Designing a nanobody against MhqR

The target is the HTH-type transcriptional regulator MhqR from Roseovarius: MSRTPQNLSAWQVLSRTHRRLQSHLDSALKAEGLPPLDVLDALAALDAGTDGQTAKSLEGRLMLPQYGVSRLLDRMEKDGLIRRVADASDKRLKHVHLTETGRATLAAMVQTRDAALDAFLAPRAKPGQLDRITDLLSLLDQDLSEPTSG

The starting nanobody is: QVQLQESGGGLVQAGGSLRLSCAASGQTSGIRRMGWFRQAPGKEREFVALINRSGDRTYYADSVQGRFTISRDNAETTVYLQMNSLKPEDTAVYYCAALSLNPDRDYSIEVYWGQGTQVTVSS

Predicted structure:
Amino acid sequence: MSRTPQNLSAWQVLSRTHRRLQSHLDSALKAEGLPPLDVLDALAALDAGTDGQTAKSLEGRLMLPQYGVSRLLDRMEKDGLIRRVADASDKRLKHVHLTETGRATLAAMVQTRDAALDAFLAPRAKPGQLDRITDLLSLLDQDLSEPTSG
Amino acid sequence: QVQLQESGGGLVQAGGSLRLSCAASGQTSGIRRMGWFRQAPGKEREFVALINRSGDRTYYADSVQGRFTISRDNAETTVYLQMNSLKPEDTAVYYCAALSLNPDRDYSIEVYWGQGTQVTVSS
């Protein structure tokens, strides 16, 4: 028999839960005067990477289109979280660097997100349940992370 | 608008302990978090530890987890960093940071830095 109803239900719950949890975490950050999760993701990517990353290299790491990355970096630079420096060999290419304010902001955002996530999950999910969902989602994510040819 | 004064740095043998202090003064009512960052020669300043206003939430860099403890005295707006089991790689200038709300509340904060205190761990 087809597994379509079970598969559809799993996808629908996953999709809705992701959107709602993301909104919940964004609200926790906002309550502390901190930027939303997309800024956290960008700061974390810059903190983990080597110096001299570009907007193009961040598109894949953030899973955002070029316009979305550009808007995000513009805001972050205005807020003093990053600086951009033109590449010596290609003046249209700019390297993106964290500022010290950006590093401090990232630390505060991680603390806030982790605390909010813990407060939400601890009373609602047992550690074993979290392990099982992490195992499943990691397998799916690994399969989906490989780009298709062409 | 916020001034931070660190103390407690010095020279210590590997495996030893030090306790850093940071006192905040000025317009401290907006400070939501305080913490410690460190900078070794030739490296970028890196996160060490943060503590929230009430003192009940702490966060540590992986490299110091289990060895360092941050705490605060809310009456004096002072934070402490107890550093145990020190290693040569902990050698750095340690900077106190105070993260304050931006008056705009437009998803930005102000970060104030102390002048730094040197910690040197010899083997």
């Amino acid at each position: 028999m087809s597994r379509t109803p079970q598969n559809l239900s799993a996808w629908q719950v996953l999709s809705r839960t992701h959107r709602r949890l993301q909104s919940h975490l964004d609200s926790a950050l906002k309550a502390e005067g901190l930027p939303p999760l997309d800024v956290l993701d960008a700061l974390a990517a810059l903190d983990a990477g080597t110096d001299g990353q570009t907007a193009k290299s961040l598109e894949g790491r953030l899973m955002l289109p070029q316009y979305g990355v550009s808007r995000l970096l513009d805001r972050m630079e205005k807020d003093g979280l990053i600086r951009r420096v033109a590449d010596a060999s290609d003046k249209r290419l700019k390297h993106v660097h964290l500022t010290e304010t950006g590093r401090a902001t990232l630390a505060a955002m991680v603390q806030t997100r982790d605390a909010a996530l813990d407060a939400f999950l601890a009373p609602r999910a047992k550690p074993g349940q979290l392990d099982r969902i992490t195992d499943l989602l990691s397998l799916l994510d690994q399969d989906l992370s490989e780009p298709t040819s062409g | 608008q916020v001034q931070l004064q660190e103390s407690g740095g010095g020279l210590v043998q590997a495996g030893g302990s030090l306790r850093l202090s940071c006192a905040a003064s000025g317009q401290t009512s907006g400070i939501r978090r305080m913490g410690w960052f460190r900078q070794a020669p030739g490296k970028e300043r890196e996160f060490v530890a943060l503590i929230n206003r009430s003192g009940d939430r702490t966060y540590y860099a992986d490299s110091v987890q289990g060895r360092f403890t941050i705490s605060r005295d809310n009456a004096e707006t002072t934070v402490y960093l107890q550093m145990n089991s020190l290693k040569p790689e902990d050698t750095a200038v340690y900077y106190c940071a105070a993260l304050s709300l931006n008056p705009d509340r437009d998803y930005s904060i102000e970060v104030y830095w102390g002048q730094g205190t040197q910690v040197t761990v010899s083997s």

Nothing here is measured in a laboratory; all structures and effects on binding are a model's predictions.

Q: The starting nanobody, numbered sequentially along its chain, is our template. Its Val111, in CDR3, rests against the target's Thr101 and Ala104. What does the swap V111N do?

A: Computed binding goes down sharply, and the variant has no reliable placement on the target. A polar amide is probably a poor substitute for valine against these small helix residues. The template keeps valine.

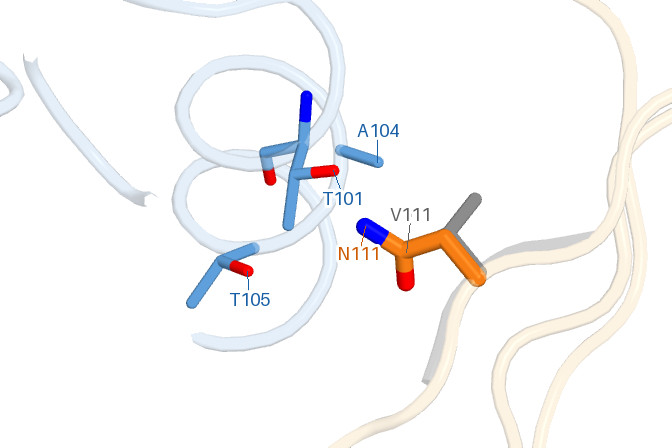
V111N is overlaid on the template's pose by target Thr101, Ala104 and Thr105, with the old side chain gray, the new one orange and target residues blue. Each close-up shows one of several predicted models, with close polar atoms joined by dashes; the text counts only contacts that most of the models share.

Q: Binder Leu50 in CDR2 touches target Ala107, while Leu99 and Val111 in CDR3 meet target Ala104, the valine also reaching Thr101. What if L50W, L99Y and V111L come together?

A: There is a large drop in computed binding, and the template stands. No convincing complex forms. All three side chains grow and may crowd the helix, though none can be blamed individually.

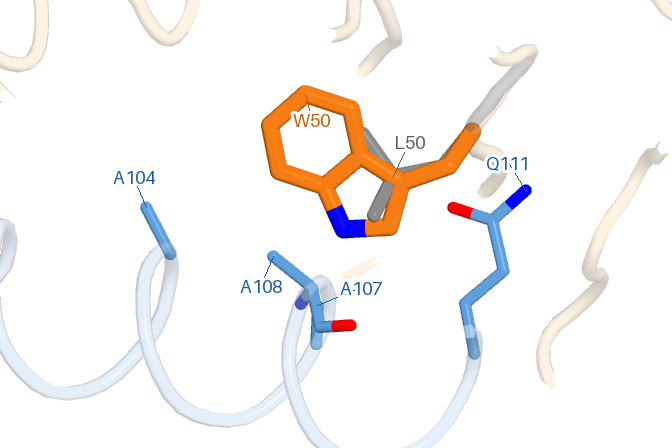
L50W is overlaid on the template's pose near target Ala104, Ala107, Ala108 and Gln111.

Q: Arg32 in the binder's CDR1 forms a salt bridge with the target's Glu32. How does R32V fare?

A: Computed binding falls steeply, so arginine stays. The variant's position is uncertain. Valine cannot pair with a carboxylate, which suggests that the salt bridge helps to anchor CDR1.

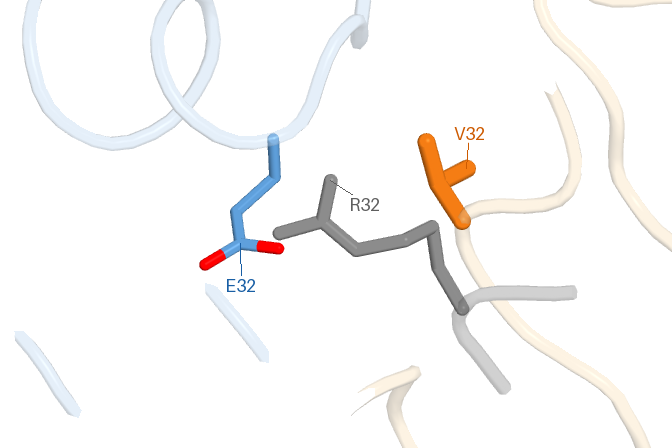
R32V is shown beside target Glu32.

Q: Binder Leu50 touches target Ala107, Tyr59 in CDR2 lies against target Val110 and Gln111, and Val111 meets target Thr101 and Ala104. What follows from L50S, Y59F and V111A?

A: Computed binding goes down, and none is kept. The model cannot place this variant with confidence. Shrinking two nonpolar side chains may leave gaps, but that cannot be separated from losing the tyrosine hydroxyl.

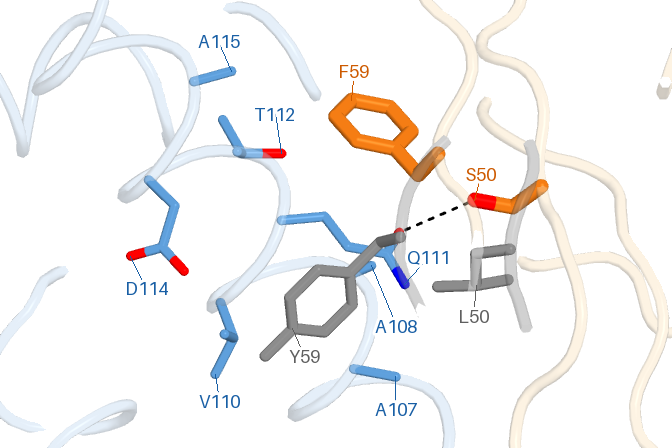
Y59F and L50S appear with target residues including Ala107, Val110 and Gln111.

Q: Arg57 in CDR2 has a backbone hydrogen bond with target Gln111 and leans on target Ala115. What about R57M?

A: Computed binding is essentially unchanged, and the template retains arginine. Methionine makes the same contacts, so the positive charge appears dispensable here.

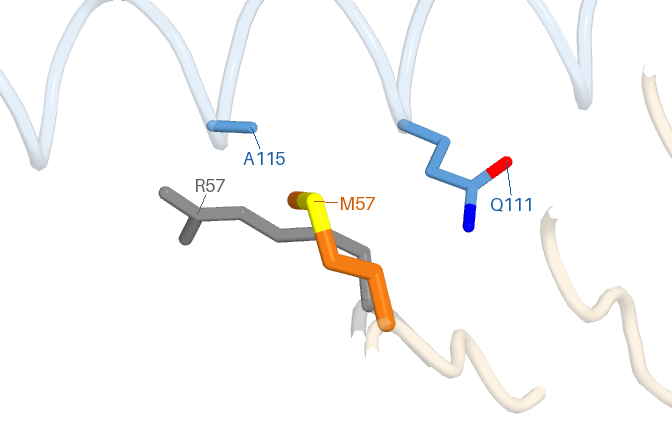
R57M is shown with target Gln111 and Ala115.

Q: Tyr107 in CDR3 lies against the target's Lys30, Leu34, Pro35 and Arg75. What happens with Y107N?

A: Computed binding goes up sharply, and this variant becomes the template. Asn107 only grazes target Gly33. Nearby, however, binder Ile109 gives up target Thr105 and settles against Gly33, forming a hydrogen bond between the two backbones. Removing the bulky ring plausibly lets CDR3 fit this target loop more closely. A residue can touch a great deal without being the best choice.

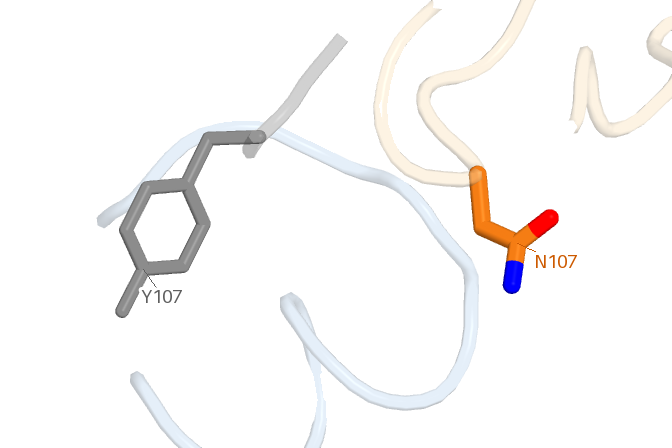
Y107N is shown with the previous binder overlaid on the new pose.

Q: Binder Ile109 now touches target Gly33 and Leu34 and holds that backbone bond. What does its isomer do, in I109L?

A: Computed binding drops a long way, and isoleucine stays. Leu109 touches target Leu34 and Thr105 but loses the bond to Gly33, while binder Arg45 gains a salt bridge with target Glu100. Isoleucine branches nearer the backbone, a shape that may suit this loop better.

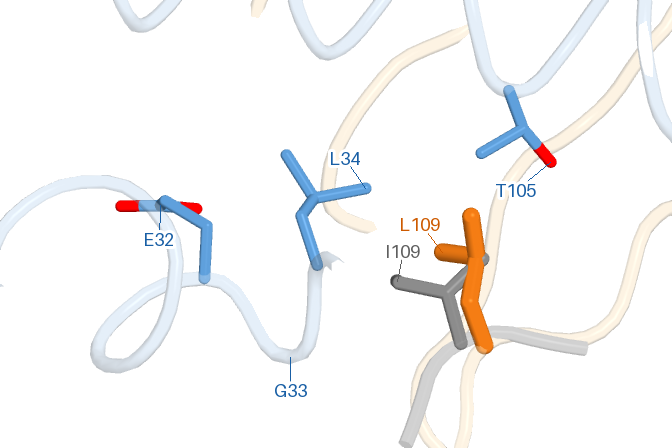
I109L is shown among target Glu32, Gly33, Leu34 and Thr105.

Q: Arg33 in CDR1 pairs with target Glu32, touches Ala108 and hydrogen-bonds to Gln111 and Thr112. Binder Leu50 covers target Ala107 and Ala108, and binder Tyr59 meets target Val110 and Gln111. How do R33V, L50F and Y59F fare together?

A: They send computed binding far down, leaving the template as it is. No dependable pose emerges. Valine may be too short to replace arginine, or phenylalanine too bulky over the alanines; this variant cannot tell us which swap matters.

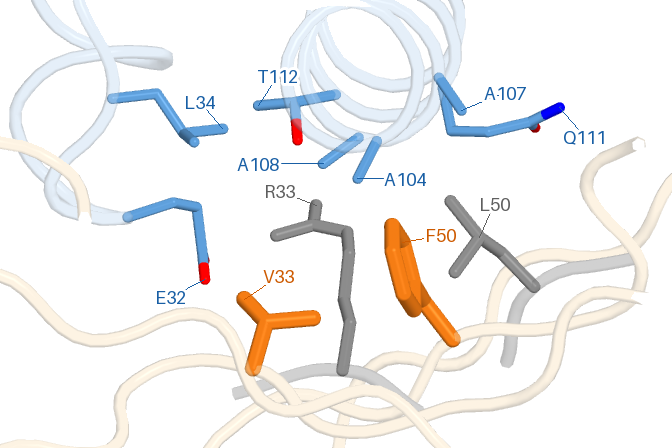
R33V and L50F appear with target residues including Glu32, Ala107, Ala108 and Gln111.

Q: Return to binder Arg57, with its backbone bond to target Gln111 and its contact with Ala115. What does R57D do?

A: Computed binding goes up, and Asp57 joins the template. The backbone bond remains, and the residue now rests on Gln111 instead of Ala115. Since uncharged methionine made no difference earlier, the gain may come from aspartate's shorter reach or negative charge.

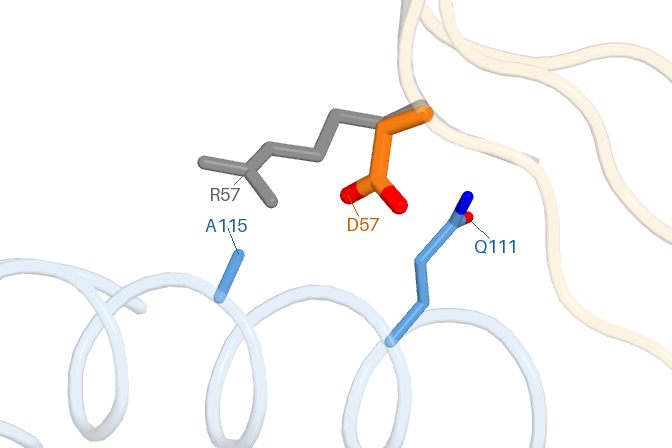
R57D is shown with target Gln111 and Ala115.

Q: Binder Leu50 still covers target Ala107 and Ala108. What does L50S do on its own?

A: Down goes computed binding, by a wide margin, and leucine is retained. The model finds no trustworthy arrangement. Alanines offer a low, nonpolar surface that a small polar serine probably cannot cover.

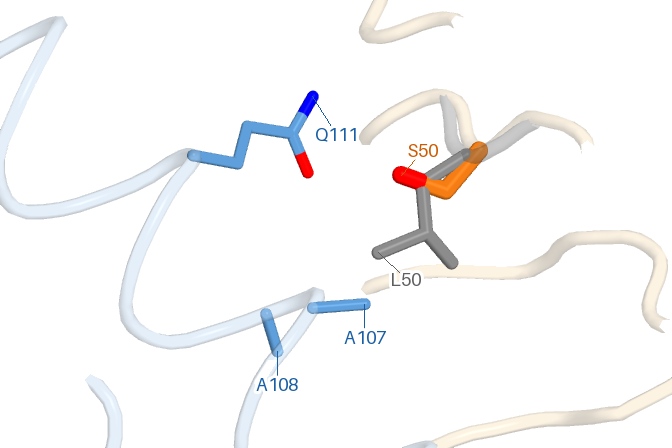
L50S is overlaid on the template's pose by target Ala107, Ala108 and Gln111.

Q: With Asp57 in the template, binder Ile109 still touches target Gly33 and Leu34 and bonds to the Gly33 backbone. How does I109L fare in this setting?

A: Computed binding goes down, so isoleucine remains. This time leucine preserves the packing and the hydrogen bond, and the contacts do not explain the loss. A broken bond therefore cannot be the whole account of leucine's disadvantage.

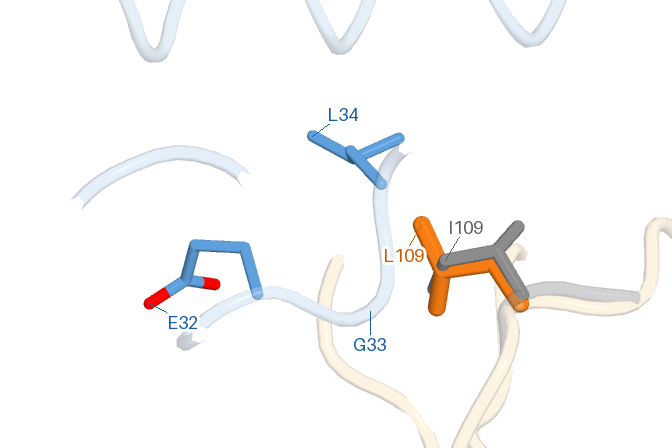
I109L is shown with target Glu32, Gly33 and Leu34.

Q: Binder Arg32 pairs with target Glu32, while Asn52 and Thr58 in CDR2 just brush target Gln111. What comes of R32E, N52K and T58P?

A: The variant lowers computed binding and is set aside. The new glutamate and proline make no lasting contact, and Lys52 takes over the salt bridge to target Glu32. Binder Leu99 gains contact with target Ala104, while Asp57 stops resting on target Gln111. Charge repulsion or a proline-constrained backbone could be responsible, but neither is isolated.

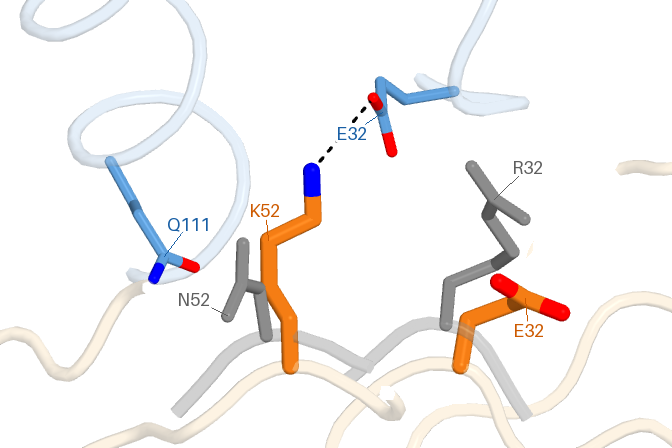
N52K and R32E are shown with target Glu32 and Gln111.

Q: In the template, Leu99 of CDR3 lightly skims target Ala104 and Ala108. What is the effect of L99P?

A: Computed binding plunges, and leucine stays. No well-defined complex is predicted. Proline restricts the backbone and removes its amide hydrogen, so it may distort the base of CDR3.

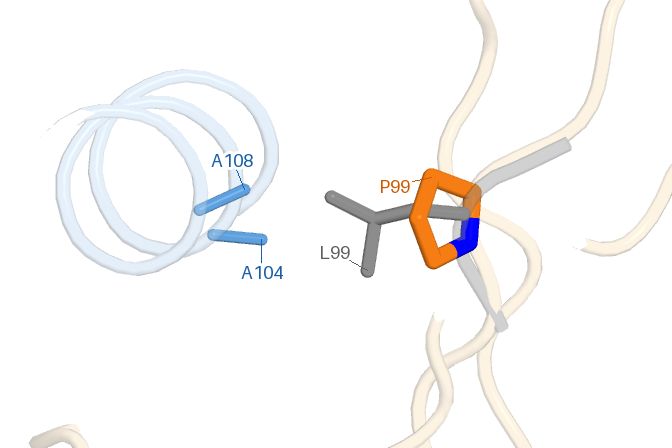
L99P is overlaid on the template's pose near target Ala104 and Ala108.

Q: Binder Arg33 has its salt bridge to target Glu32, its contact with Ala108 and its hydrogen bonds to Gln111 and Thr112. Binder Leu50 covers target Ala107 and Ala108, and Ser100 in CDR3 has no consistent partner. What about R33F, L50I and S100A?

A: Computed binding rises, and all three enter the template. Phe33 lies against target Glu32, Leu34, Ala108 and Gln111. Ile50 keeps both alanines and adds target Gln111, Ala100 remains without a regular contact, and Leu99 settles onto target Ala104. Broader nonpolar packing seems to outweigh the lost polar bonds, although no single swap can take the credit.

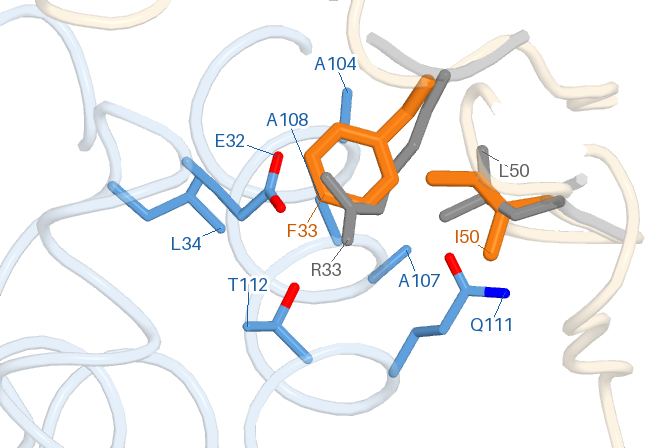
R33F and L50I appear with target residues including Glu32, Leu34, Ala107, Ala108 and Gln111.

Q: Binder Phe33 now spans target Glu32, Leu34, Ala108 and Gln111. What does F33I do?

A: Computed binding goes down steeply, and phenylalanine is kept. The variant cannot be placed reliably. Isoleucine is nonpolar too, but probably lacks the reach to bridge the target's loop and helix.

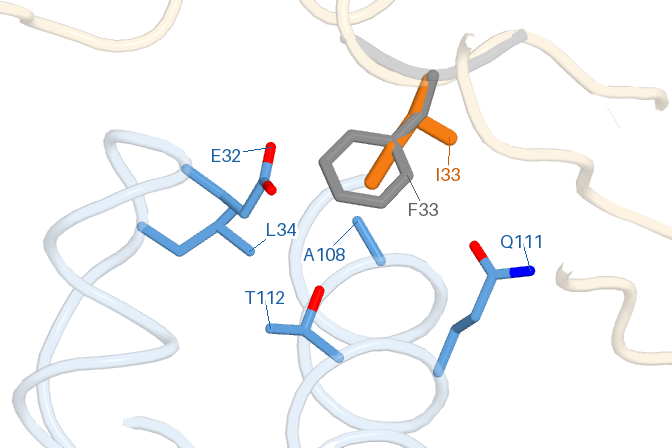
F33I is overlaid on the template's pose by target Glu32, Leu34, Ala108, Gln111 and Thr112.

Q: With binder Phe33 still against those same target residues, how does F33L fare?

A: The fall in computed binding is large, and the template is unchanged. The nanobody adopts a different pose, with Leu33 against target Asp135. Leucine, too, may be unable to fill the space that the ring occupies.

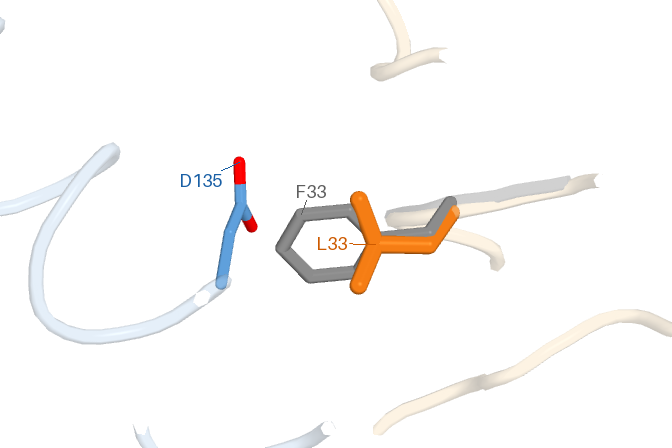
F33L is shown by target Asp135, with the previous binder overlaid on the new pose.

The best design overall carries R33F, L50I, R57D, S100A and Y107N. Its computed binding is far above that of the start, and its interface is predicted with confidence.

Its sequence is: QVQLQESGGGLVQAGGSLRLSCAASGQTSGIRFMGWFRQAPGKEREFVAIINRSGDDTYYADSVQGRFTISRDNAETTVYLQMNSLKPEDTAVYYCAALALNPDRDNSIEVYWGQGTQVTVSS

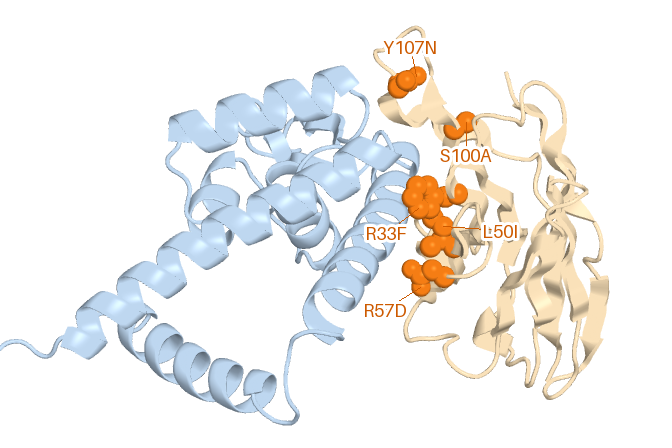
The final complex has the target in pale blue and the binder in pale orange, with side chains that differ from the start as orange spheres.

The predictions favor a binder that lays well-fitted nonpolar side chains along the target helix from Thr101 to Gln111. That means Phe33 reaching across to target Leu34, isoleucine or leucine at binder position 50 over the alanines, and Leu99 and Val111 against target Ala104. Binder Tyr59 and the framework's Phe37, Phe47 and Trp113 extend this surface, though none is tested alone.

Around it, they favor binder Arg32 paired with target Glu32, a short aspartate at 57 beside target Gln111, and asparagine over tyrosine at 107, with Ile109 bonded to the backbone of target Gly33. The final model also has untested salt bridges from binder Arg45 and Arg105 to target Glu100 and Asp79, respectively.

The predictions argue against small polar residues at binder positions 50 and 111, proline at 99, valine at 32, and enlarging several helix-facing residues at once. Shape appears to matter as much as nonpolar character: leucine is a poor stand-in for Ile109, and neither leucine nor isoleucine replaces Phe33.